Biochemist: The target is a DUF7665 domain-containing protein from Alphaproteobacteria.

Target sequence: MGDPLAARPDEIALRRDLAAGRFRLGVATGRWRLESIAFPHAVASVIAADGIAYGLRFECSDYPRTAVTASPWDVERDQPLAPAMWPKGTSRIPLAFNPQWKNGTCLYLPCDRVSIQGHDPWRTKHPHLLWEPSKGICKYLAIVHELLNSGEYGGRRAVAA

Starting minibinder: MTYADGHRVFEGIIADVRAEGLGPILTDRDKATLAGLADVFRRMAENEGDPALMRRLWKREVRGMLATVDLPAPINALLDAQMDKAS

Structure prediction before any mutation:
Amino acid sequence: MGDPLAARPDEIALRRDLAAGRFRLGVATGRWRLESIAFPHAVASVIAADGIAYGLRFECSDYPRTAVTASPWDVERDQPLAPAMWPKGTSRIPLAFNPQWKNGTCLYLPCDRVSIQGHDPWRTKHPHLLWEPSKGICKYLAIVHELLNSGEYGGRRAVAA
Amino acid sequence: MTYADGHRVFEGIIADVRAEGLGPILTDRDKATLAGLADVFRRMAENEGDPALMRRLWKREVRGMLATVDLPAPINALLDAQMDKAS
């Protein structure tokens, strides 16, 4: 029978991906960093073009066969990121980072487990953005990193003087 | 990890692909990406004393190549090994 103290297969797979060279290269090149793991959750930050680190809290149940879902996270306070602090920009930025979508509990992206539901046209229009189990969480992070390092990213609003 | 370490990682992957006969599992785009990353890390390492040039290389070349990296699973094992040597 299963050992109740042994790590579950989905947790093993997630921890393997977070220790693998693909993730480590992203850390080494300043694209992202791991903040914490408390399975089935993991928090990682993605570094935007202006140097701001945007936390994402992932729910990783049945990883990697099932896609992850992630929401913007206030790493310092360990709570959902206030909508005012979400990334701002044009075009894809407010679409992907939409605080009104599912009450801010997930990103509006084809790679997201929650958001792909009910969006069958995304499977044909954006196949390159779909979840791929073989690439796992690194694909999600790479998609977010590209968005936050694109010309469409406009930063977090400057503090009023 | 330094940019010289990054150059060594990708040169090491290229050498390992050749030594293990893994070329057939890579597309021409995959091969160009590996060579491009090795080259851009070398150029960044050579120009570490010029912050403006470093920012431009990052924005124009490195970020784009890293965003499009999509390497087959056997190559990920080589990356793991090379990253272990660099650490």

Structural biologist: All structures and binding outcomes here are computed predictions, not measurements.

Biochemist: The first round swaps V to L at binder position 69, a loop site with no steady target contact. What is the expected outcome?

Structural biologist: Binding is likely improved, so this becomes the parent, the design that further swaps build on. L69 has no steady contact either, and binder D80 stops touching target A20. The contacts don't explain the gain.

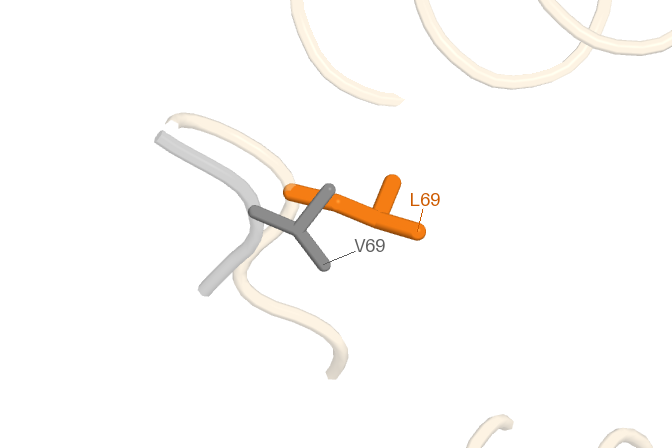
V to L at position 69, old side chain gray and new orange; target residues, blue in close-ups, are too distant to be drawn here. Only one of the repeated predictions is pictured each time, with dashes for its possible hydrogen bonds; the text follows the consensus of the predictions, so the two can differ.

Biochemist: Binder R63, in helix 3, lies against target H145 and N149 and hydrogen-bonds to the latter. Is R to T at position 63 an upgrade or a downgrade?

Structural biologist: A predicted downgrade, so the parent stays. Threonine only grazes target H145 and is probably too short to supply arginine's hydrogen bond.

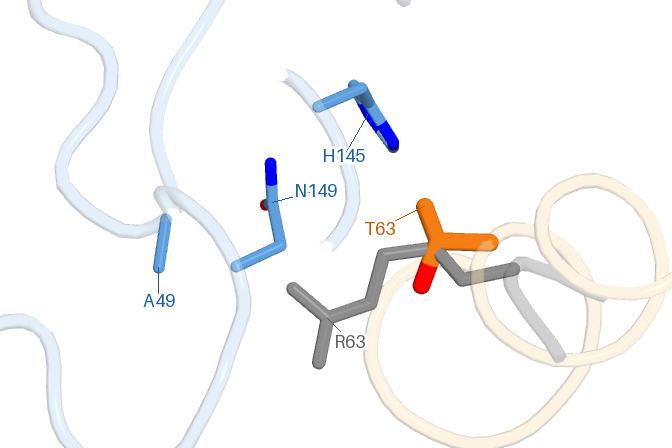
R to T at position 63, with target A49, H145 and N149.

Biochemist: Binder W58, in helix 3, rests on target T29, while binder N76, in helix 4, brushes target R22. Should I prioritize W to Y at position 58 together with N to W at position 76?

Structural biologist: Yes, predicted binding rises, and both swaps enter the parent. Tyrosine hydrogen-bonds to the backbone of target T29, and tryptophan settles against target R22. A hydroxyl suits exposed backbone and a broad ring suits arginine, so either or both could be responsible.

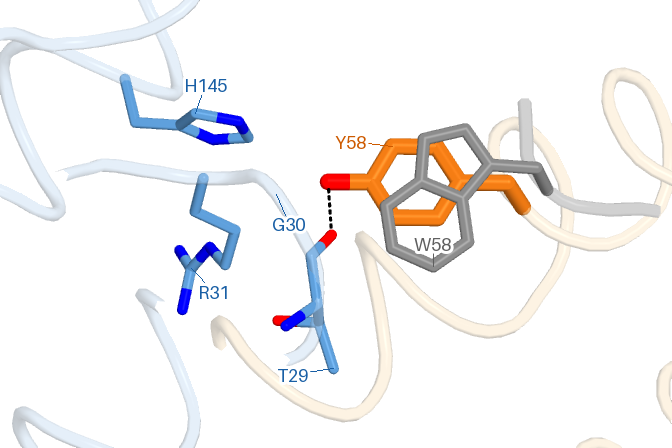
W to Y at position 58, with target T29, G30, R31 and H145.

Biochemist: Could Y to R at position 58, replacing that partner of the target's T29 backbone, give a tighter hold?

Structural biologist: No, the modelled hold is looser, and tyrosine stays. Arginine hardly reaches target T29, and binder R63 comes off target H145. Binder F41 and V62 gain contacts with target L25 and T29, respectively, apparently too little to offset the lost hydrogen bond.

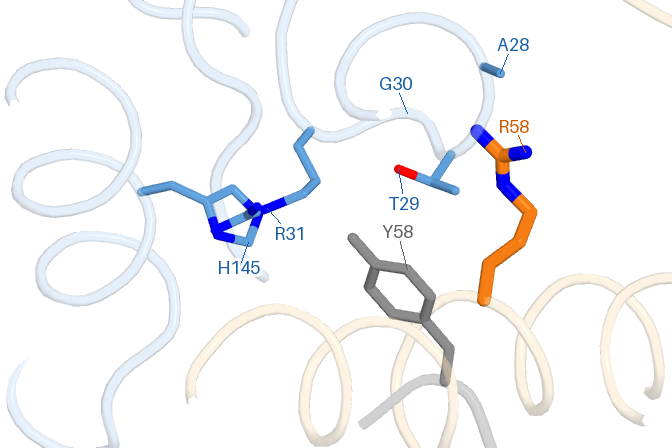
Y to R at position 58, with target A28, T29, G30, R31 and H145.

Biochemist: Binder W76 leans on target R22. So if I introduce W to Q at position 76, does binding go down?

Structural biologist: Yes, it is predicted to drop sharply, so we keep tryptophan. Glutamine merely skims target R22, which suggests that the large aromatic face matters.

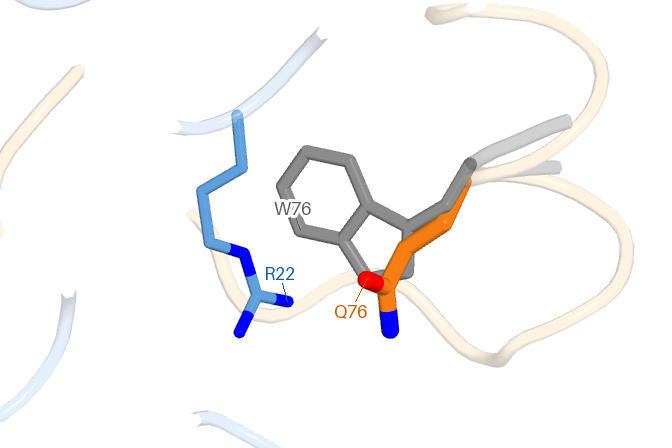
W to Q at position 76, with target R22.

Biochemist: Binder F10, in helix 1, touches target L25, and binder L79, in helix 4, touches target G21 and L25. What do you expect from F to Y at position 10 plus L to K at position 79?

Structural biologist: Binding is likely much impaired, and neither swap is kept. There is no reliable pose to read contacts from. Both swaps make nonpolar contacts more polar, a plausible cost, but this round cannot separate them.

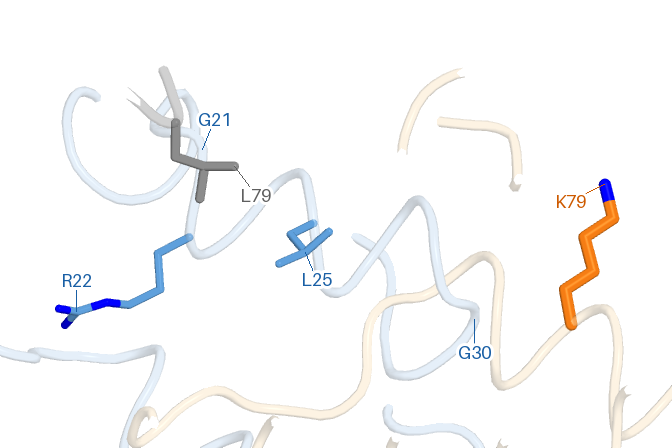
L to K at position 79, laid onto the parent's pose, with target G21, R22, L25 and G30.

Biochemist: Binder D80, in helix 4, hydrogen-bonds to the backbone of target G21. Is D to L at position 80 an upgrade or a downgrade?

Structural biologist: A computed downgrade, so aspartate remains. Leucine lies against target A20, G21 and R24, and binder W76 gains contacts too. But leucine cannot make aspartate's bond, binder M83 loses its backbone bond to target R24, and binder F41 and L79 lose packing. Those losses probably outweigh the gains.

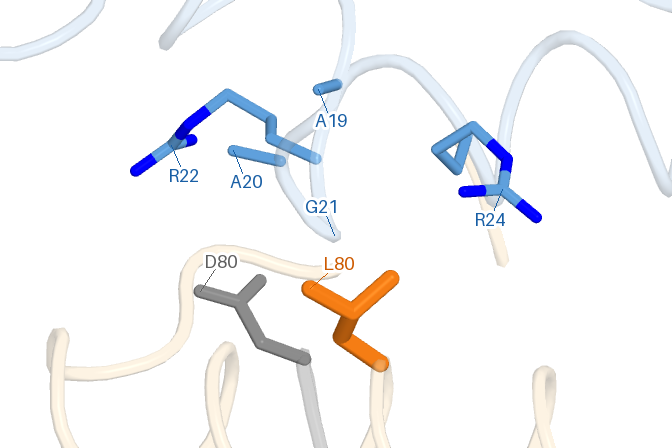
D to L at position 80, with target A19, A20, G21, R22 and R24.

Biochemist: Binder Y58 bonds to the target's T29 backbone, and binder L69 now grazes target L25. Should I prioritize Y to H at position 58 with L to Q at position 69?

Structural biologist: No, predicted binding falls steeply, and the parent stands. The binder shifts: histidine hydrogen-bonds to target N149, while glutamine bonds to target R22 and, through its backbone, K135, and touches A142. Binder R63 loses target H145 and N149. That may be the cost, though neither swap can be singled out.

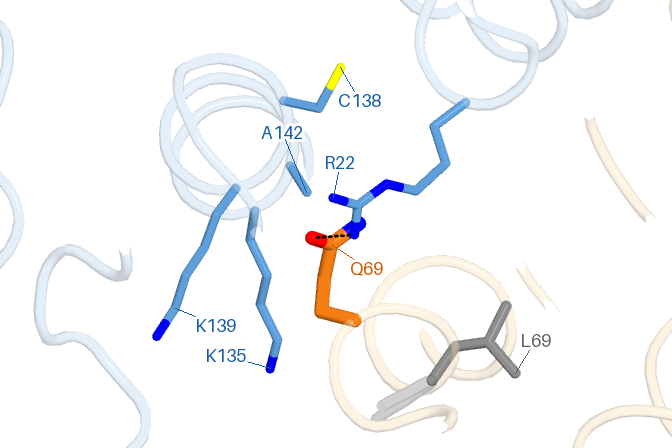
L to Q at position 69, the parent laid onto the new pose, with target R22, K135, C138, K139 and A142.

Biochemist: Could R to A at position 63, where arginine engages target H145 and N149, tighten the hold?

Structural biologist: No, the predicted hold is far looser, so arginine stays. Alanine makes only glancing contact with target R31 and H145. Like threonine, it seems to lack the reach for this patch.

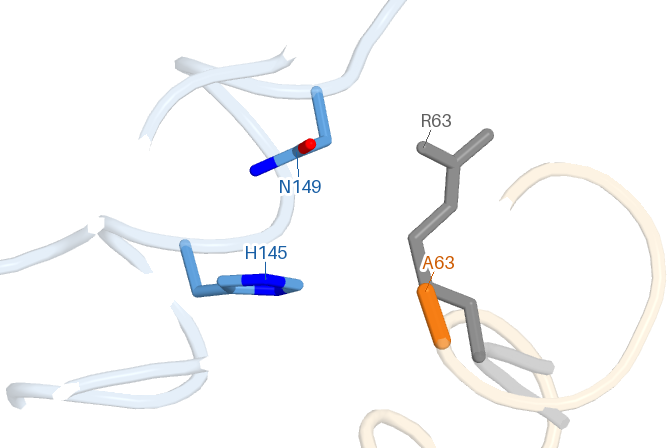
R to A at position 63, with target H145 and N149.

Biochemist: Binder L66, in helix 3, nestles against target L25, T29 and R31. If I introduce L to F at position 66, does binding go down?

Structural biologist: Yes, computed binding drops a long way, and leucine is retained. Phenylalanine keeps target T29 and R31 but loses L25, and binder Y58 and R63 lose their hydrogen bonds. The bulkier ring probably disturbs how the helix sits.

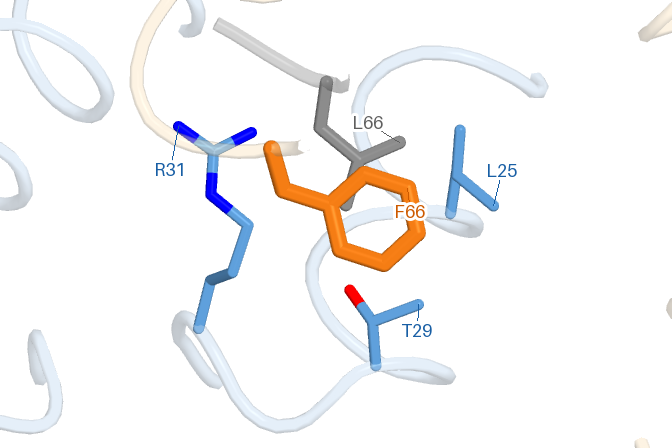
L to F at position 66, with target L25, T29 and R31.

Biochemist: Binder M1, in the N-terminal loop, contacts target A28. What is the expected outcome of M to W at position 1?

Structural biologist: Binding is likely improved, and this becomes the parent. Tryptophan covers target L25 as well as A28, presumably burying more of that nonpolar surface.

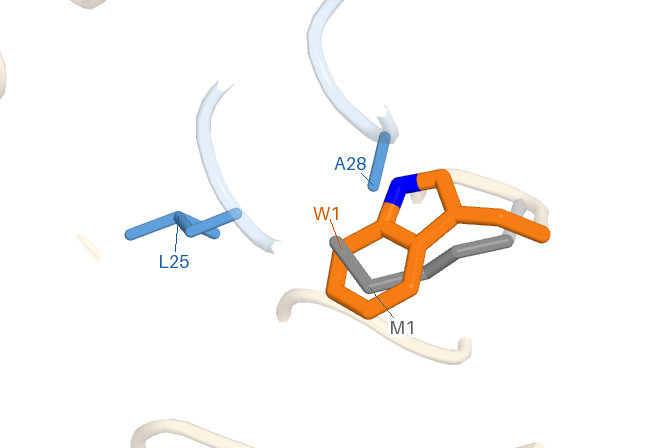
M to W at position 1, with target L25 and A28.

Biochemist: At the other end, binder S87 just brushes target R24. Is S to T at position 87 an upgrade or a downgrade?

Structural biologist: Neither; the prediction is a sideways move, and the parent keeps serine. Threonine touches target R24 just as lightly, so its extra methyl seems to add little.

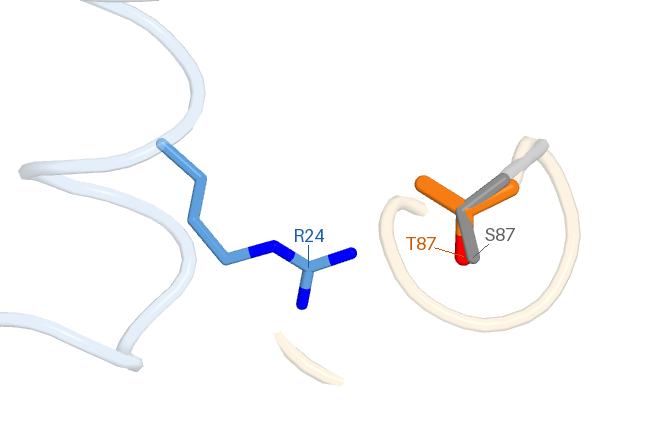
S to T at position 87, with target R24.

Biochemist: Binder Y58 rests on target T29 and bonds to its backbone, while binder M65, also in helix 3, has no steady target contact. Should I prioritize Y to R at position 58 with M to L at position 65?

Structural biologist: No, expected binding falls, so neither is carried forward. Neither new residue holds a target contact, binder R63 loses its bond to target N149, and binder M83 leaves target L25. Arginine at 58 was unfavorable alone, making it the likelier cause.

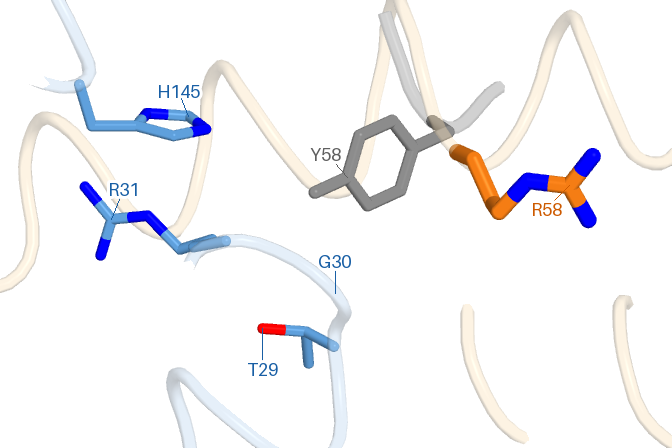
Y to R at position 58, with target T29, G30, R31 and H145.

Biochemist: Could L to D at position 66, where leucine meets target L25, T29 and R31, give a tighter hold?

Structural biologist: No, the modelled hold is much looser, and the parent is unchanged. Despite their opposite charges, aspartate scarcely meets target R31. The pose moves, binder Y58 switches its bond from the backbone of target T29 to that of G30, and binder R63 loses target H145 and its bond to N149. This site seems to need nonpolar packing of leucine's size.

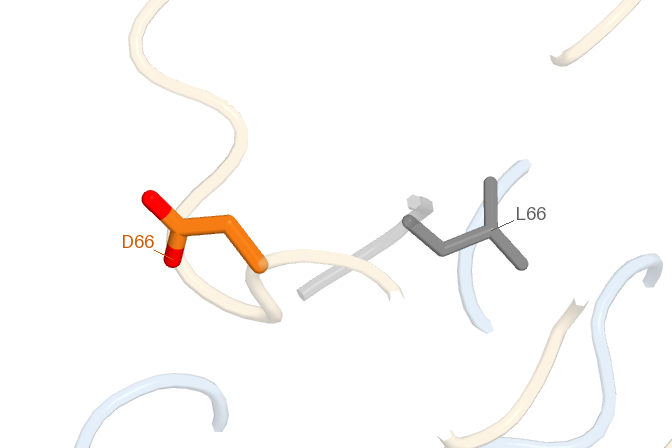
L to D at position 66, the parent laid onto the new pose, with no target residue near enough to draw.

Biochemist: Binder L79 sits against target G21. So if I introduce L to T at position 79, does binding go down?

Structural biologist: Yes, predicted binding drops heavily, so leucine stays. The variant cannot be placed with confidence. Perhaps a shorter, more polar side chain fails to cover the surface that glycine leaves open.

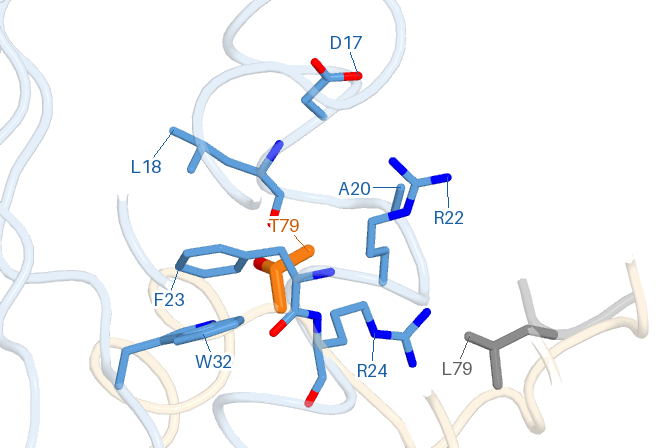
L to T at position 79, laid onto the parent's pose, with target D17, L18, A20, R22, F23, R24 and W32.

Biochemist: What do you expect from L to K at position 79 alone, at that same contact with target G21?

Structural biologist: Binding is likely severely impaired, and the parent stands. Again no dependable pose emerges, plausibly because a charge is costly to bury here. This swap could account for the earlier paired loss, leaving the effect of tyrosine at binder position 10 unknown.

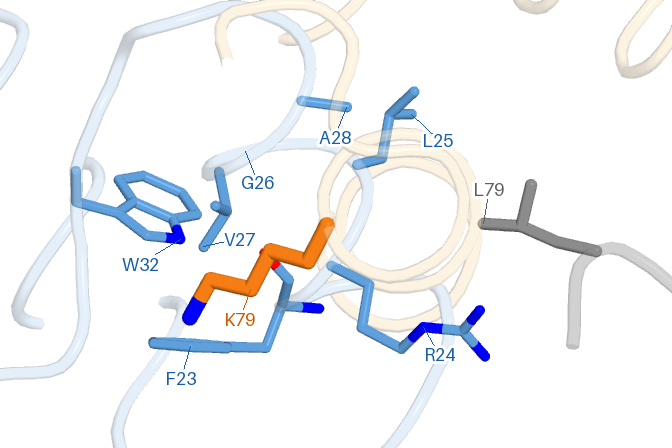
L to K at position 79, laid onto the parent's pose, with target F23, R24, L25, G26, V27, A28 and W32.

Biochemist: Which design comes out best overall?

Structural biologist: The one carrying W1, Y58, L69 and W76. Its predicted binding is far better than the start's, and its interface is modelled confidently.

Final sequence: WTYADGHRVFEGIIADVRAEGLGPILTDRDKATLAGLADVFRRMAENEGDPALMRRLYKREVRGMLATLDLPAPIWALLDAQMDKAS

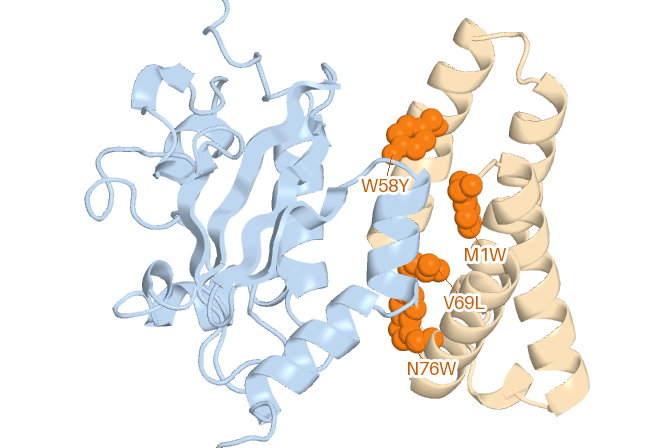
The whole final complex, target pale blue and binder pale orange, with side chains that differ from the start as orange spheres.

Biochemist: What does this target want from a binder?

Structural biologist: The predictions favor nonpolar cover for the target's helical G21, L25, A28 and T29. In the binder, that means leucines at 66 and 79 and tryptophan at 1, alongside F10, F41 and M83. They also favor tryptophan at 76 against target R22, and leucine over valine at 69, for unclear reasons.

Around that core, they favor side chains that reach hydrogen-bond partners: binder Y58 and D80 to the backbones of target T29 and G21, and binder R63 to target N149. Binder D70 and D84 form modelled salt bridges with target K135 and R24, though no swap tests them.

In the binder, the predictions argue against short side chains at 63, arginine at 58, glutamine at 76, leucine at 80, phenylalanine or aspartate at 66, and polar or charged residues at 79.